# Fitting an antibody to the sHSP domain of hspI

Lysines and glutamates mingle with hydrophobic side chains along the strands of this site, and loops lie alongside. A binder must cover the greasy parts without stripping water from charged groups that it cannot pair. The target is the sHSP domain of hspI, a mitochondrial small heat shock protein from Dictyostelium discoideum.

Target sequence: KTRGFRSPKTFINESDKGIEIRVELPGFSKENVKIDFSNGLLNIDALNKNTTIQQPSSNNQQVESQHQSLMEFKKSIKLPEDIDVSLIKAIMNNGILEISIPKNSYVKSTTINVQ

Starting antibody Fv: VH: QVQLVQSGAEVKKPGASVKVSCKASGYNFDDYYMEWVRQAPRQGLEWMGEIDPSSGKTRLNQKFKDRVTMTRDTSTSTVYMELSSLRSEDTAVYYCARDQGNYAFAYWGQGTLVTVSS VL: DIVMTQTPLSLSVTPGQPASISCRSSQSLSDKYTFGGLYWYLHKPGQPPQLLIYEMILRASGVPDRFSGSGSGTDFTLKISRVEAEDVGVYYCMQARDDTATFGGGTKVEIK

Binder residues are labelled VH or VL, and unlabelled residues belong to the target. Numbering runs sequentially along each chain. All structures and binding changes here are computed, not measured. Each mutant is built on the best design so far, called the current lead.

## The light-chain loops and the lysine-rich strand

The first mutant is VH G26L+Y27N+D30L with VL F35Q. VH G26 grazes Q68 and S69, VH Y27 grazes S69, and VH D30 has no lasting partner, while VL F35 rests against L41, S76 and K78. This variant shows greatly reduced predicted binding, and the starting design remains the lead. No reliable pose emerges. Replacing a packed phenyl ring with a polar amide is a plausible cause, though the VH swaps may share the blame.

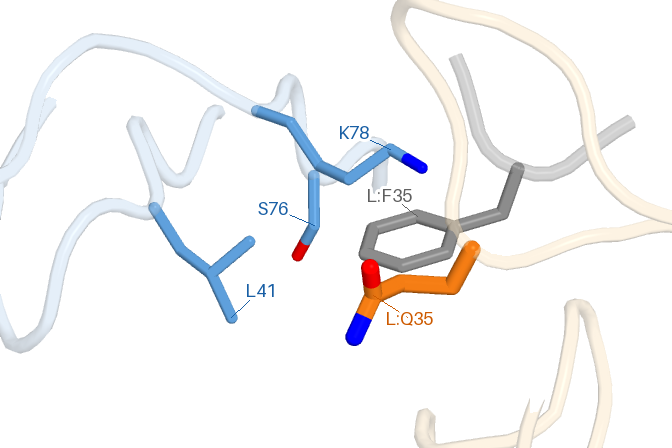
VL F35Q is shown with the old side chain in gray, the new one in orange, and target residues L41, S76 and K78 in blue. Throughout, dashed lines are the polar contacts of just the one model drawn; the discussion ignores those that don't recur across predictions.

VH A104K with VL L58H changes an alanine that has no regular contact and a leucine lying against K74 and K75. This variant is predicted to be the stronger binder and becomes the current lead. In a shifted pose, VL H58 stays against K74 and hydrogen-bonds to S76, VH K104 brushes E72, and VL Y33 reaches I77. The added hydrogen bond or the positive charge near E72 could help, but their effects cannot be separated.

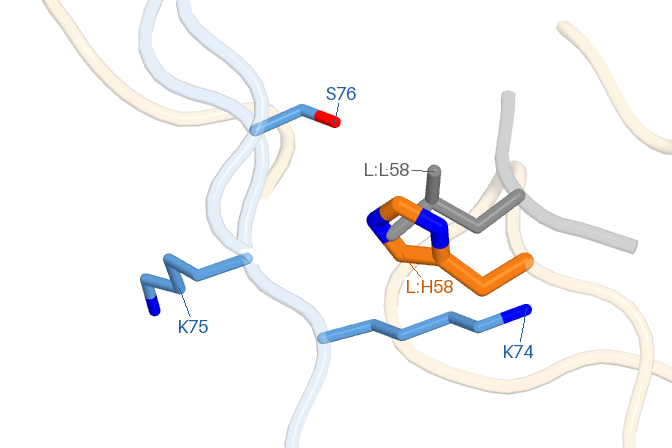
VL L58H is shown beside K74, K75 and S76.

VH S54E with VL E55W+H58W+D99K replaces the VL E55 salt bridge to K75 and the VL H58 contacts with K74 and S76. VH S54 only skims K1, and VL D99 is unengaged. The swaps yield a binder expected to grip less firmly than the current lead. It docks differently, with both tryptophans on F11, VH E54 against K108 and VL K99 against D16. The bulky rings probably suit the original polar patch poorly.

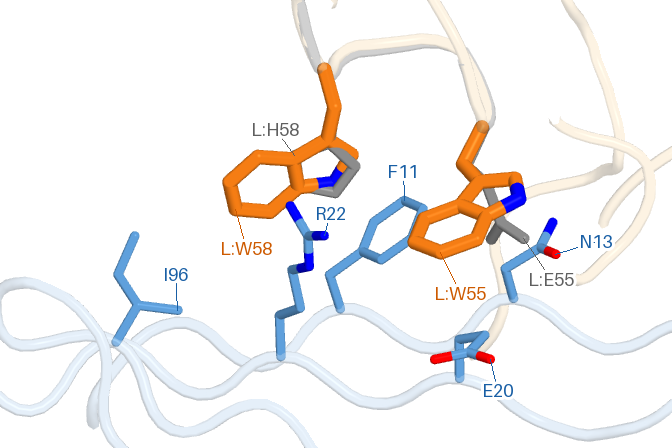
VL E55W+H58W is shown with F11, N13, E20, R22 and I96, with the old binder laid onto the new pose.

VH Y33V+N102R alters two lightly engaged residues: VH Y33 grazes F5, and VH N102 grazes S7 and K75. The variant is predicted to lose affinity and is dropped. VH V33 settles against F5 and R6, while VH R102 meets P8 and F73 and bonds to the K74 backbone. The arginine also brings its positive charge close to K75, and that repulsion may outweigh the added contacts.

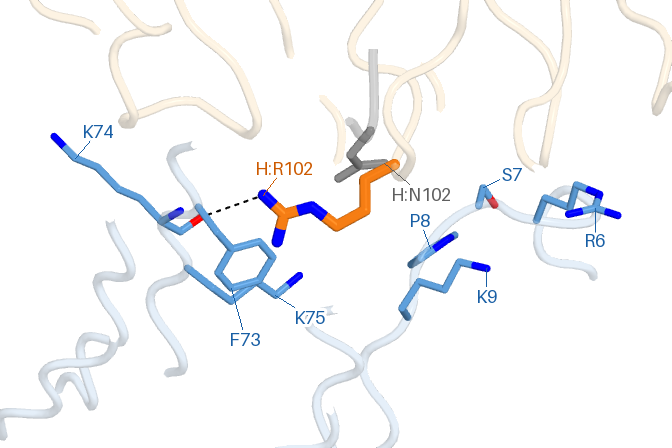
VH N102R is shown among target residues including P8, F73, K74 and K75.

VL F35W+D99W enlarges the ring that sits on L41, S76 and K78 and replaces an aspartate with no steady partner. This variant shows sharply reduced binding in the prediction, and its placement is too uncertain to read contacts from. An indole may be too large for the space VL F35 occupies, although the second tryptophan could also be responsible.

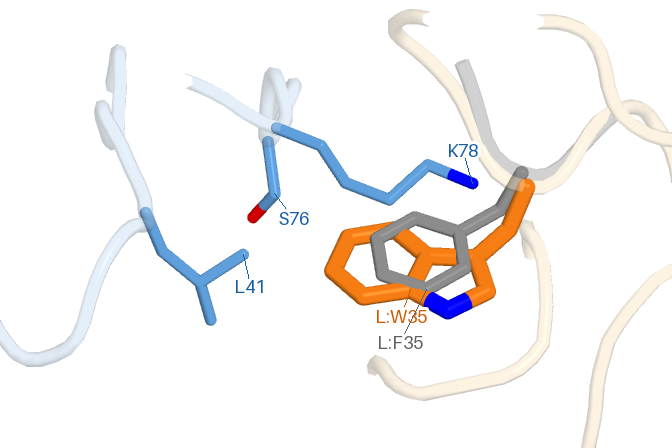
VL F35W is shown with L41, S76 and K78.

VH Y103F with VL T34D changes an unengaged tyrosine and a threonine whose backbone hydrogen-bonds to K78. The variant is computed to be neither stronger nor weaker than the current lead, which stays. VL D34 forms a salt bridge with K75, VH F103 brushes R6, and the first VH loop gains backbone bonds to R3. The new ion pair may do little more than repay the cost of displacing water.

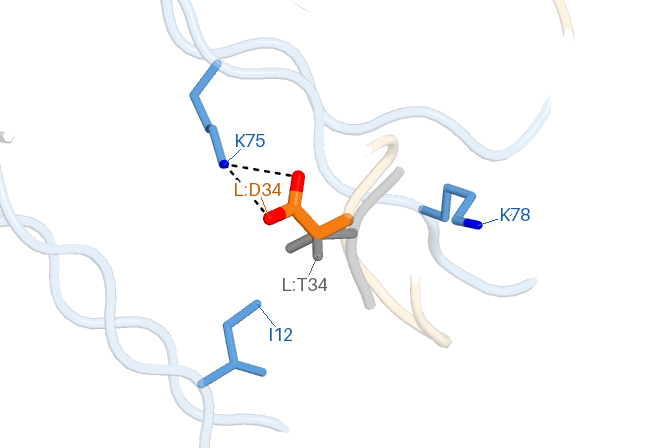
VL T34D is shown near I12, K75 and K78.

VH R59E with VL H58L reverses a charge that has no target partner and removes the histidine touching K74 and S76. The resulting binder is predicted to grip about as firmly, and neither swap is kept. VH E59 remains unpaired, and VL L58 keeps K74 but cannot make the side-chain bond to S76. That bond appears dispensable here, perhaps because the shifted pose adds VH bonds to the Q66 and L70 backbones.

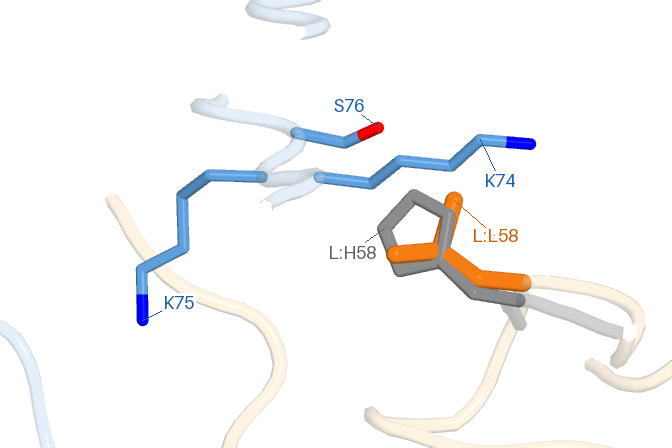
VL H58L is shown beside K74, K75 and S76.

## CDR-H3 and the neighbouring loops

VH Y33P+G101A replaces a tyrosine that skims F5 and a glycine that skims G4 and S7. The variant is predicted to gain a great deal of affinity and becomes the current lead. VH P33 lies against G4 and F5, and VH A101 against F28 and F73. Nearby, VH Q100 reaches M71, while VH N102 meets F73 and bonds to the K74 backbone. Both swaps restrict backbone freedom, so together they may settle the loops onto this hydrophobic patch.

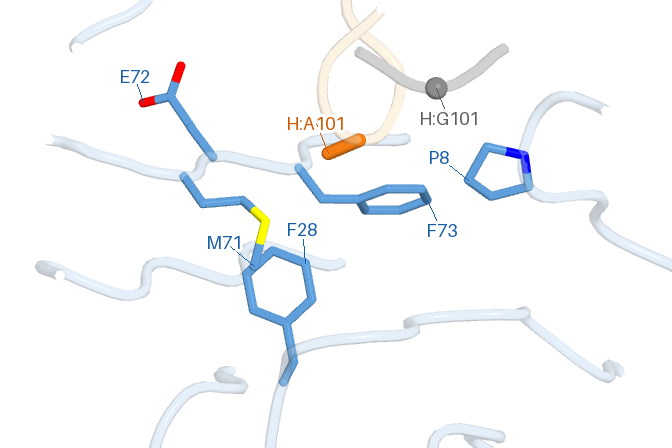
VH G101A is shown with P8, F28, M71, E72 and F73, with the old binder laid onto the new pose.

VL F35Y+H58Q adds a hydroxyl to the ring on L41, S76 and K78 and replaces the histidine contacting K74, K75 and S76. The variant shows greatly reduced predicted binding. VL Q58 preserves the K74 and S76 contacts, but VL Y35 loses K78, and CDR-H3 loses contacts with F28 and M71. Even a hydroxyl may be enough to unseat the interface, though neither swap is tested alone.

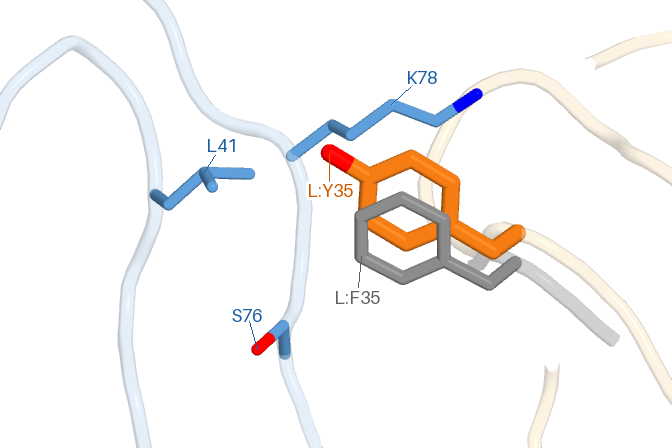
VL F35Y is shown with L41, S76 and K78.

The next mutant combines VH S54Q+N102E with VL Y33A+T34D. VH S54 is free, whereas VH N102 holds F73 and the K74 backbone. VL Y33 covers I12, E14 and I77, and both it and VL T34 bond to K78 through their backbones. This variant is modelled as much the weaker binder, with no trustworthy pose. Since VL T34D is tolerated in an earlier mutant, suspicion falls more on the lost tyrosine ring or the new charge beside F73.

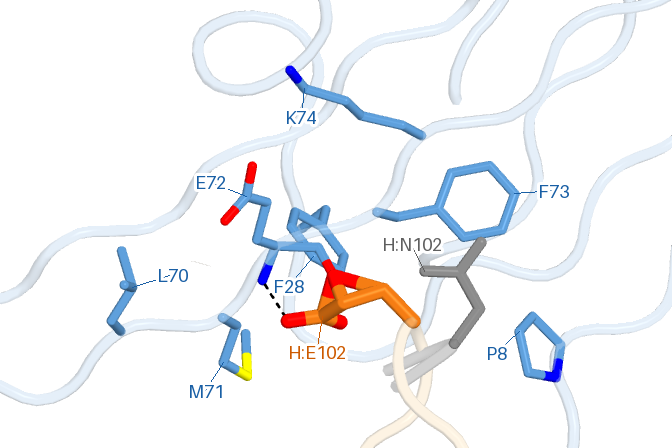
VH N102E is shown among target residues including P8, F28, E72, F73 and K74.

VH A106Y with VL E55Q enlarges an unengaged alanine and neutralizes the glutamate paired with K75. The swaps yield a binder expected to grip less firmly than the current lead. VH Y106 finds no partner, and VL Q55 offers K75 a hydrogen bond in place of the salt bridge. Weaker charge pairing is a likely cause, especially as the shifted pose also breaks a salt bridge between VL D99 and K9.

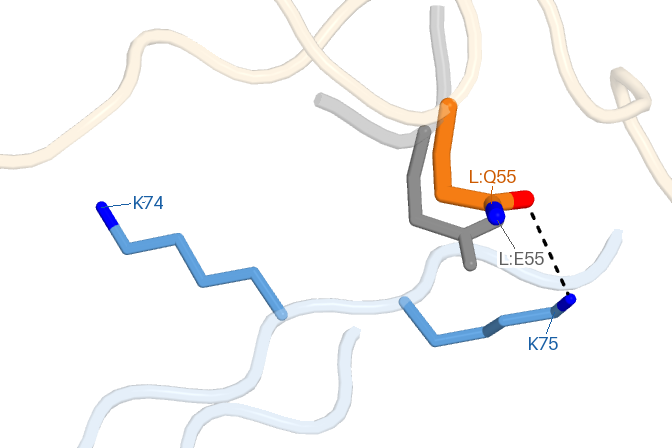
VL E55Q is shown beside K74 and K75.

VH N102I+Y107L replaces the asparagine on F73 and the K74 backbone, along with a tyrosine lacking any regular contact. The variant is predicted to lose affinity heavily. VH I102 touches P8 and F73, but its side chain cannot hydrogen-bond, and VH L107 stays unengaged. Neighbouring CDR-H3 contacts with F28, M71 and E72 disappear, suggesting that the asparagine's bond helps position the whole loop.

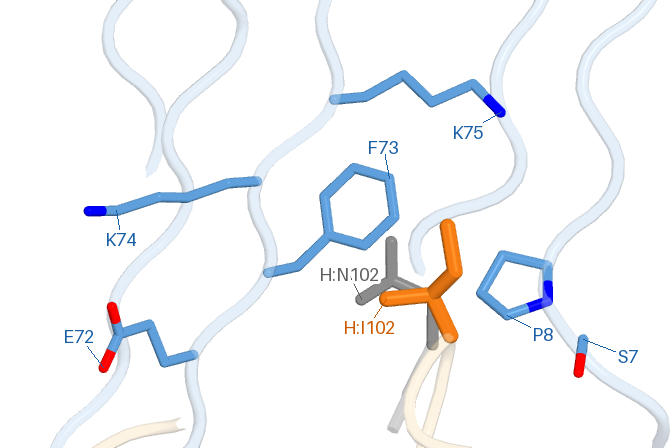
VH N102I is shown among target residues including P8, F73 and K74.

In VH K57E+D99G+Y103Q with VL M56A, the main contact at stake is that of VH Y103, which leans on E72 and hydrogen-bonds to it. VH D99 grazes S7, while VH K57 and VL M56 have no lasting partners. This variant shows improved predicted binding and becomes the current lead. VH E57 only brushes K1, VH Q103 brushes E72, and the other new residues make no steady contact, so their own contacts do not explain the gain. VH Q100 does acquire a bond to the E72 backbone, which may reflect a better-seated loop.

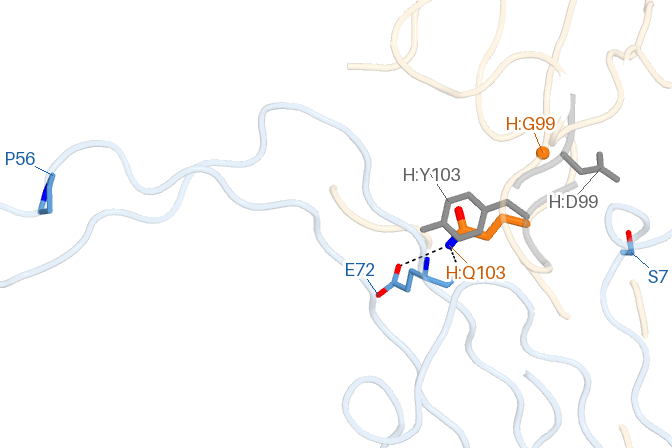
VH D99G+Y103Q is shown with S7, P56 and E72.

## The surfaces around E14 and F28

VL Y33V+S61Q replaces the tyrosine that covers I12 and hydrogen-bonds to E14, plus a serine that skims L70 and E72. Built from the current lead, this variant is predicted to be the weaker binder. VL V33 touches I12 and I77 and keeps the backbone bond with K78, while VL Q61 rests on L70. However, E14 loses both the tyrosine and its salt bridge with VL K32, which probably accounts for the decline.

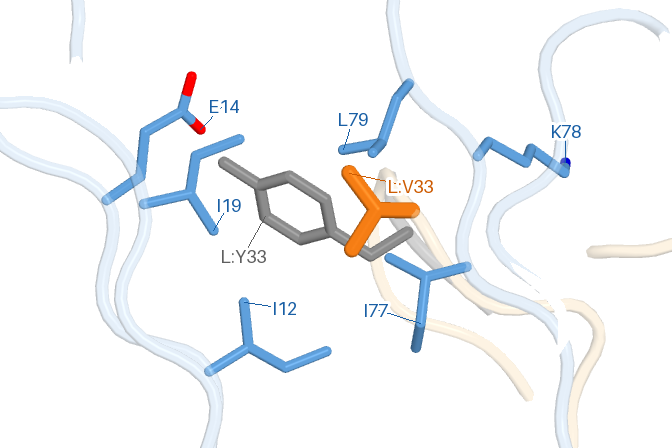
VL Y33V is shown among target residues including I12, E14, I77 and K78.

VH R59E+A101I changes an unpaired arginine and the alanine on F28 and F73. It yields a binder computed to grip about as firmly as the current lead, which is retained. VH I101 touches the same two rings, and VH E59 and VH E50 engage R3, but VH Q100 loses its bond to E72. The patch seems to accept a larger hydrophobic group, with gains and losses roughly cancelling.

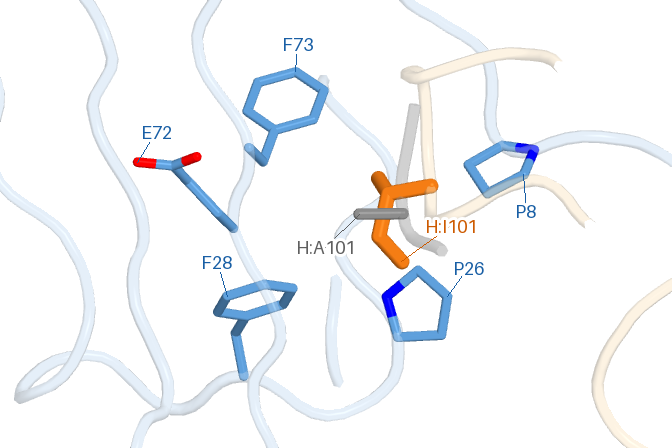
VH A101I is shown with P8, P26, F28, E72 and F73.

VH A101R with VL Y33H changes that same alanine on F28 and F73 and the tyrosine on I12 and E14. The variant is expected to lose affinity. VL H33 retains I12 and hydrogen bonds to E14 and K78. VH R101 leaves the phenylalanines for P8 and P26, bringing its charge close to R6. Lost hydrophobic contact and repulsion seem the likelier causes, though the smaller VL ring may contribute.

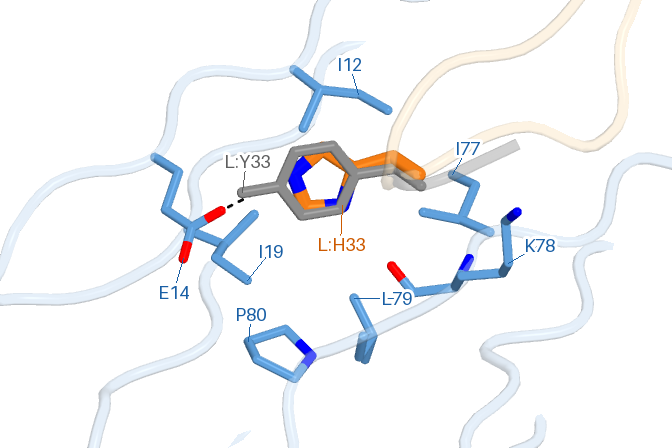
VL Y33H is shown among target residues including I12, E14 and K78.

VH G26Y with VL S61I adds bulk at an unengaged glycine and at the serine grazing L70 and E72. The variant shows essentially unchanged predicted binding and is not carried forward. VH Y26 lies against H67 and bonds through its backbone to Q54, while VL I61 covers L70 and E72. These contacts may be too exposed or mobile to add much.

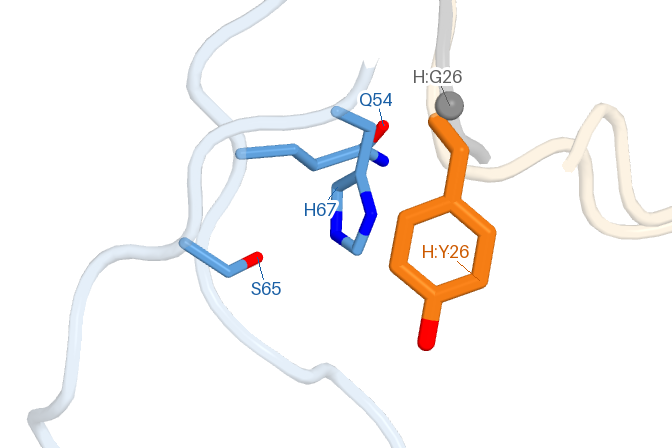
VH G26Y is shown with Q54, S65 and H67, with the old binder laid onto the new pose.

VH E50S+A101Y removes a glutamate with no steady partner and puts a ring where alanine meets F28 and F73. The variant is modelled as neither stronger nor weaker, so the current lead stands. VH S50 skims F5, while VH Y101 spreads over P8, L25, P26, F28, M71 and F73. Meanwhile, CDR-H3 bonds to E72 and S7 vanish and VL F35 leaves S76. Making room for the ring apparently costs about what it earns.

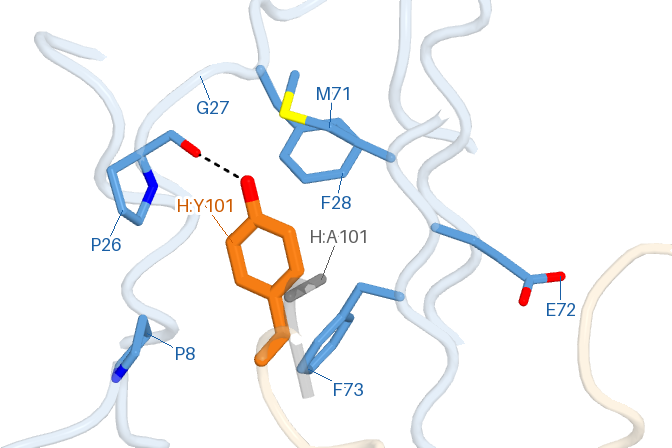
VH A101Y is shown among target residues including P8, P26, F28, M71 and F73.

VH G26S+P33Y+A101I+Q103W changes a free glycine, the proline now resting on T2, the alanine on F28 and F73, and the glutamine brushing E72. It yields a binder predicted to grip far less firmly. VH S26 stays free, VH Y33 engages F5 and R6, VH I101 covers the hydrophobic patch, and VH W103 lies on E72. Yet polar links to E72, S7 and K9 are lost. Because VH A101I is tolerated in an earlier mutant, removing the proline or adding the tryptophan is the more likely problem.

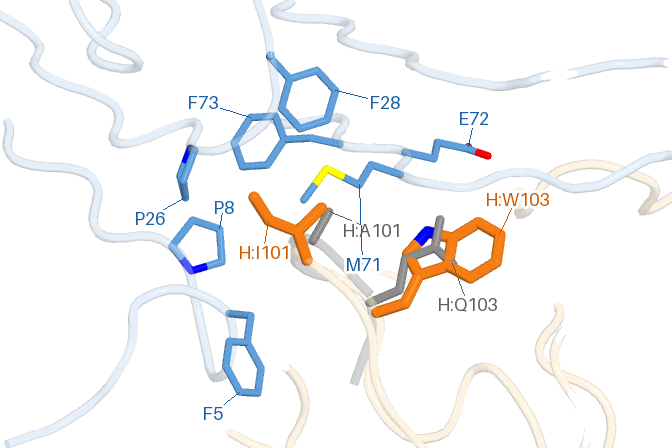
VH A101I+Q103W is shown among target residues including P8, F28, M71, E72 and F73.

## The interface as a whole

The best design carries VH Y33P+K57E+D99G+G101A+Y103Q+A104K and VL M56A+L58H. It is predicted to bind far better than the starting antibody, and its interface is modelled with confidence.

Final design: VH: QVQLVQSGAEVKKPGASVKVSCKASGYNFDDYPMEWVRQAPRQGLEWMGEIDPSSGETRLNQKFKDRVTMTRDTSTSTVYMELSSLRSEDTAVYYCARGQANQKFAYWGQGTLVTVSS VL: DIVMTQTPLSLSVTPGQPASISCRSSQSLSDKYTFGGLYWYLHKPGQPPQLLIYEAIHRASGVPDRFSGSGSGTDFTLKISRVEAEDVGVYYCMQARDDTATFGGGTKVEIK

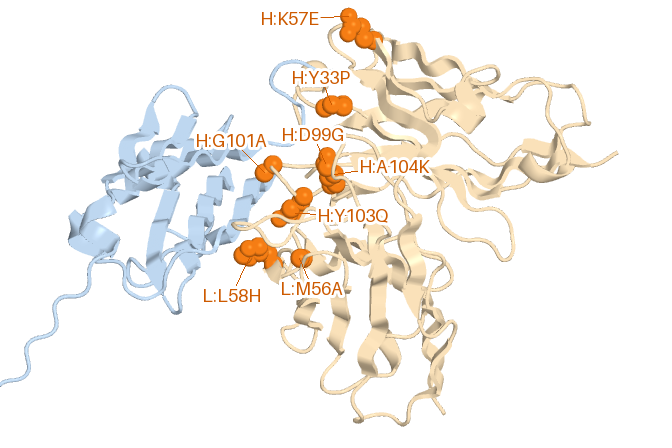
The final complex is shown with the target in pale blue, the binder in pale orange, and side chains that differ from the start as orange spheres.

On the light chain, the predictions favor closely fitted rings surrounded by complementary charges. VL F35 lies on L41, S76 and K78, and every mutant that replaces it fares far worse, even with another aromatic. VL Y33 combines contact with I12 and a hydrogen bond to E14. Around them, VL E55 pairs with K75, VL K32 with E14, and VL D99 with K9. At VL position 58, either histidine or leucine appears able to cover K74.

On the heavy chain, they favor VH P33 together with an uncharged, hydrophobic side chain at VH position 101, facing F28 and F73. Alanine is enough, and mutants with isoleucine or tyrosine bring no gain. Next to it, VH N102 supplies a small neutral amide for the K74 backbone, while VH Q100 and VH K104 bond to the E72 backbone and S7, respectively.

Because every mutant carries several swaps, these preferences are inferences. They argue against arginine at VH positions 101 and 102, where the target's own positive charges are close, against tryptophans at VL positions 55 and 58, and against giving up well-placed polar bonds merely to cover more surface.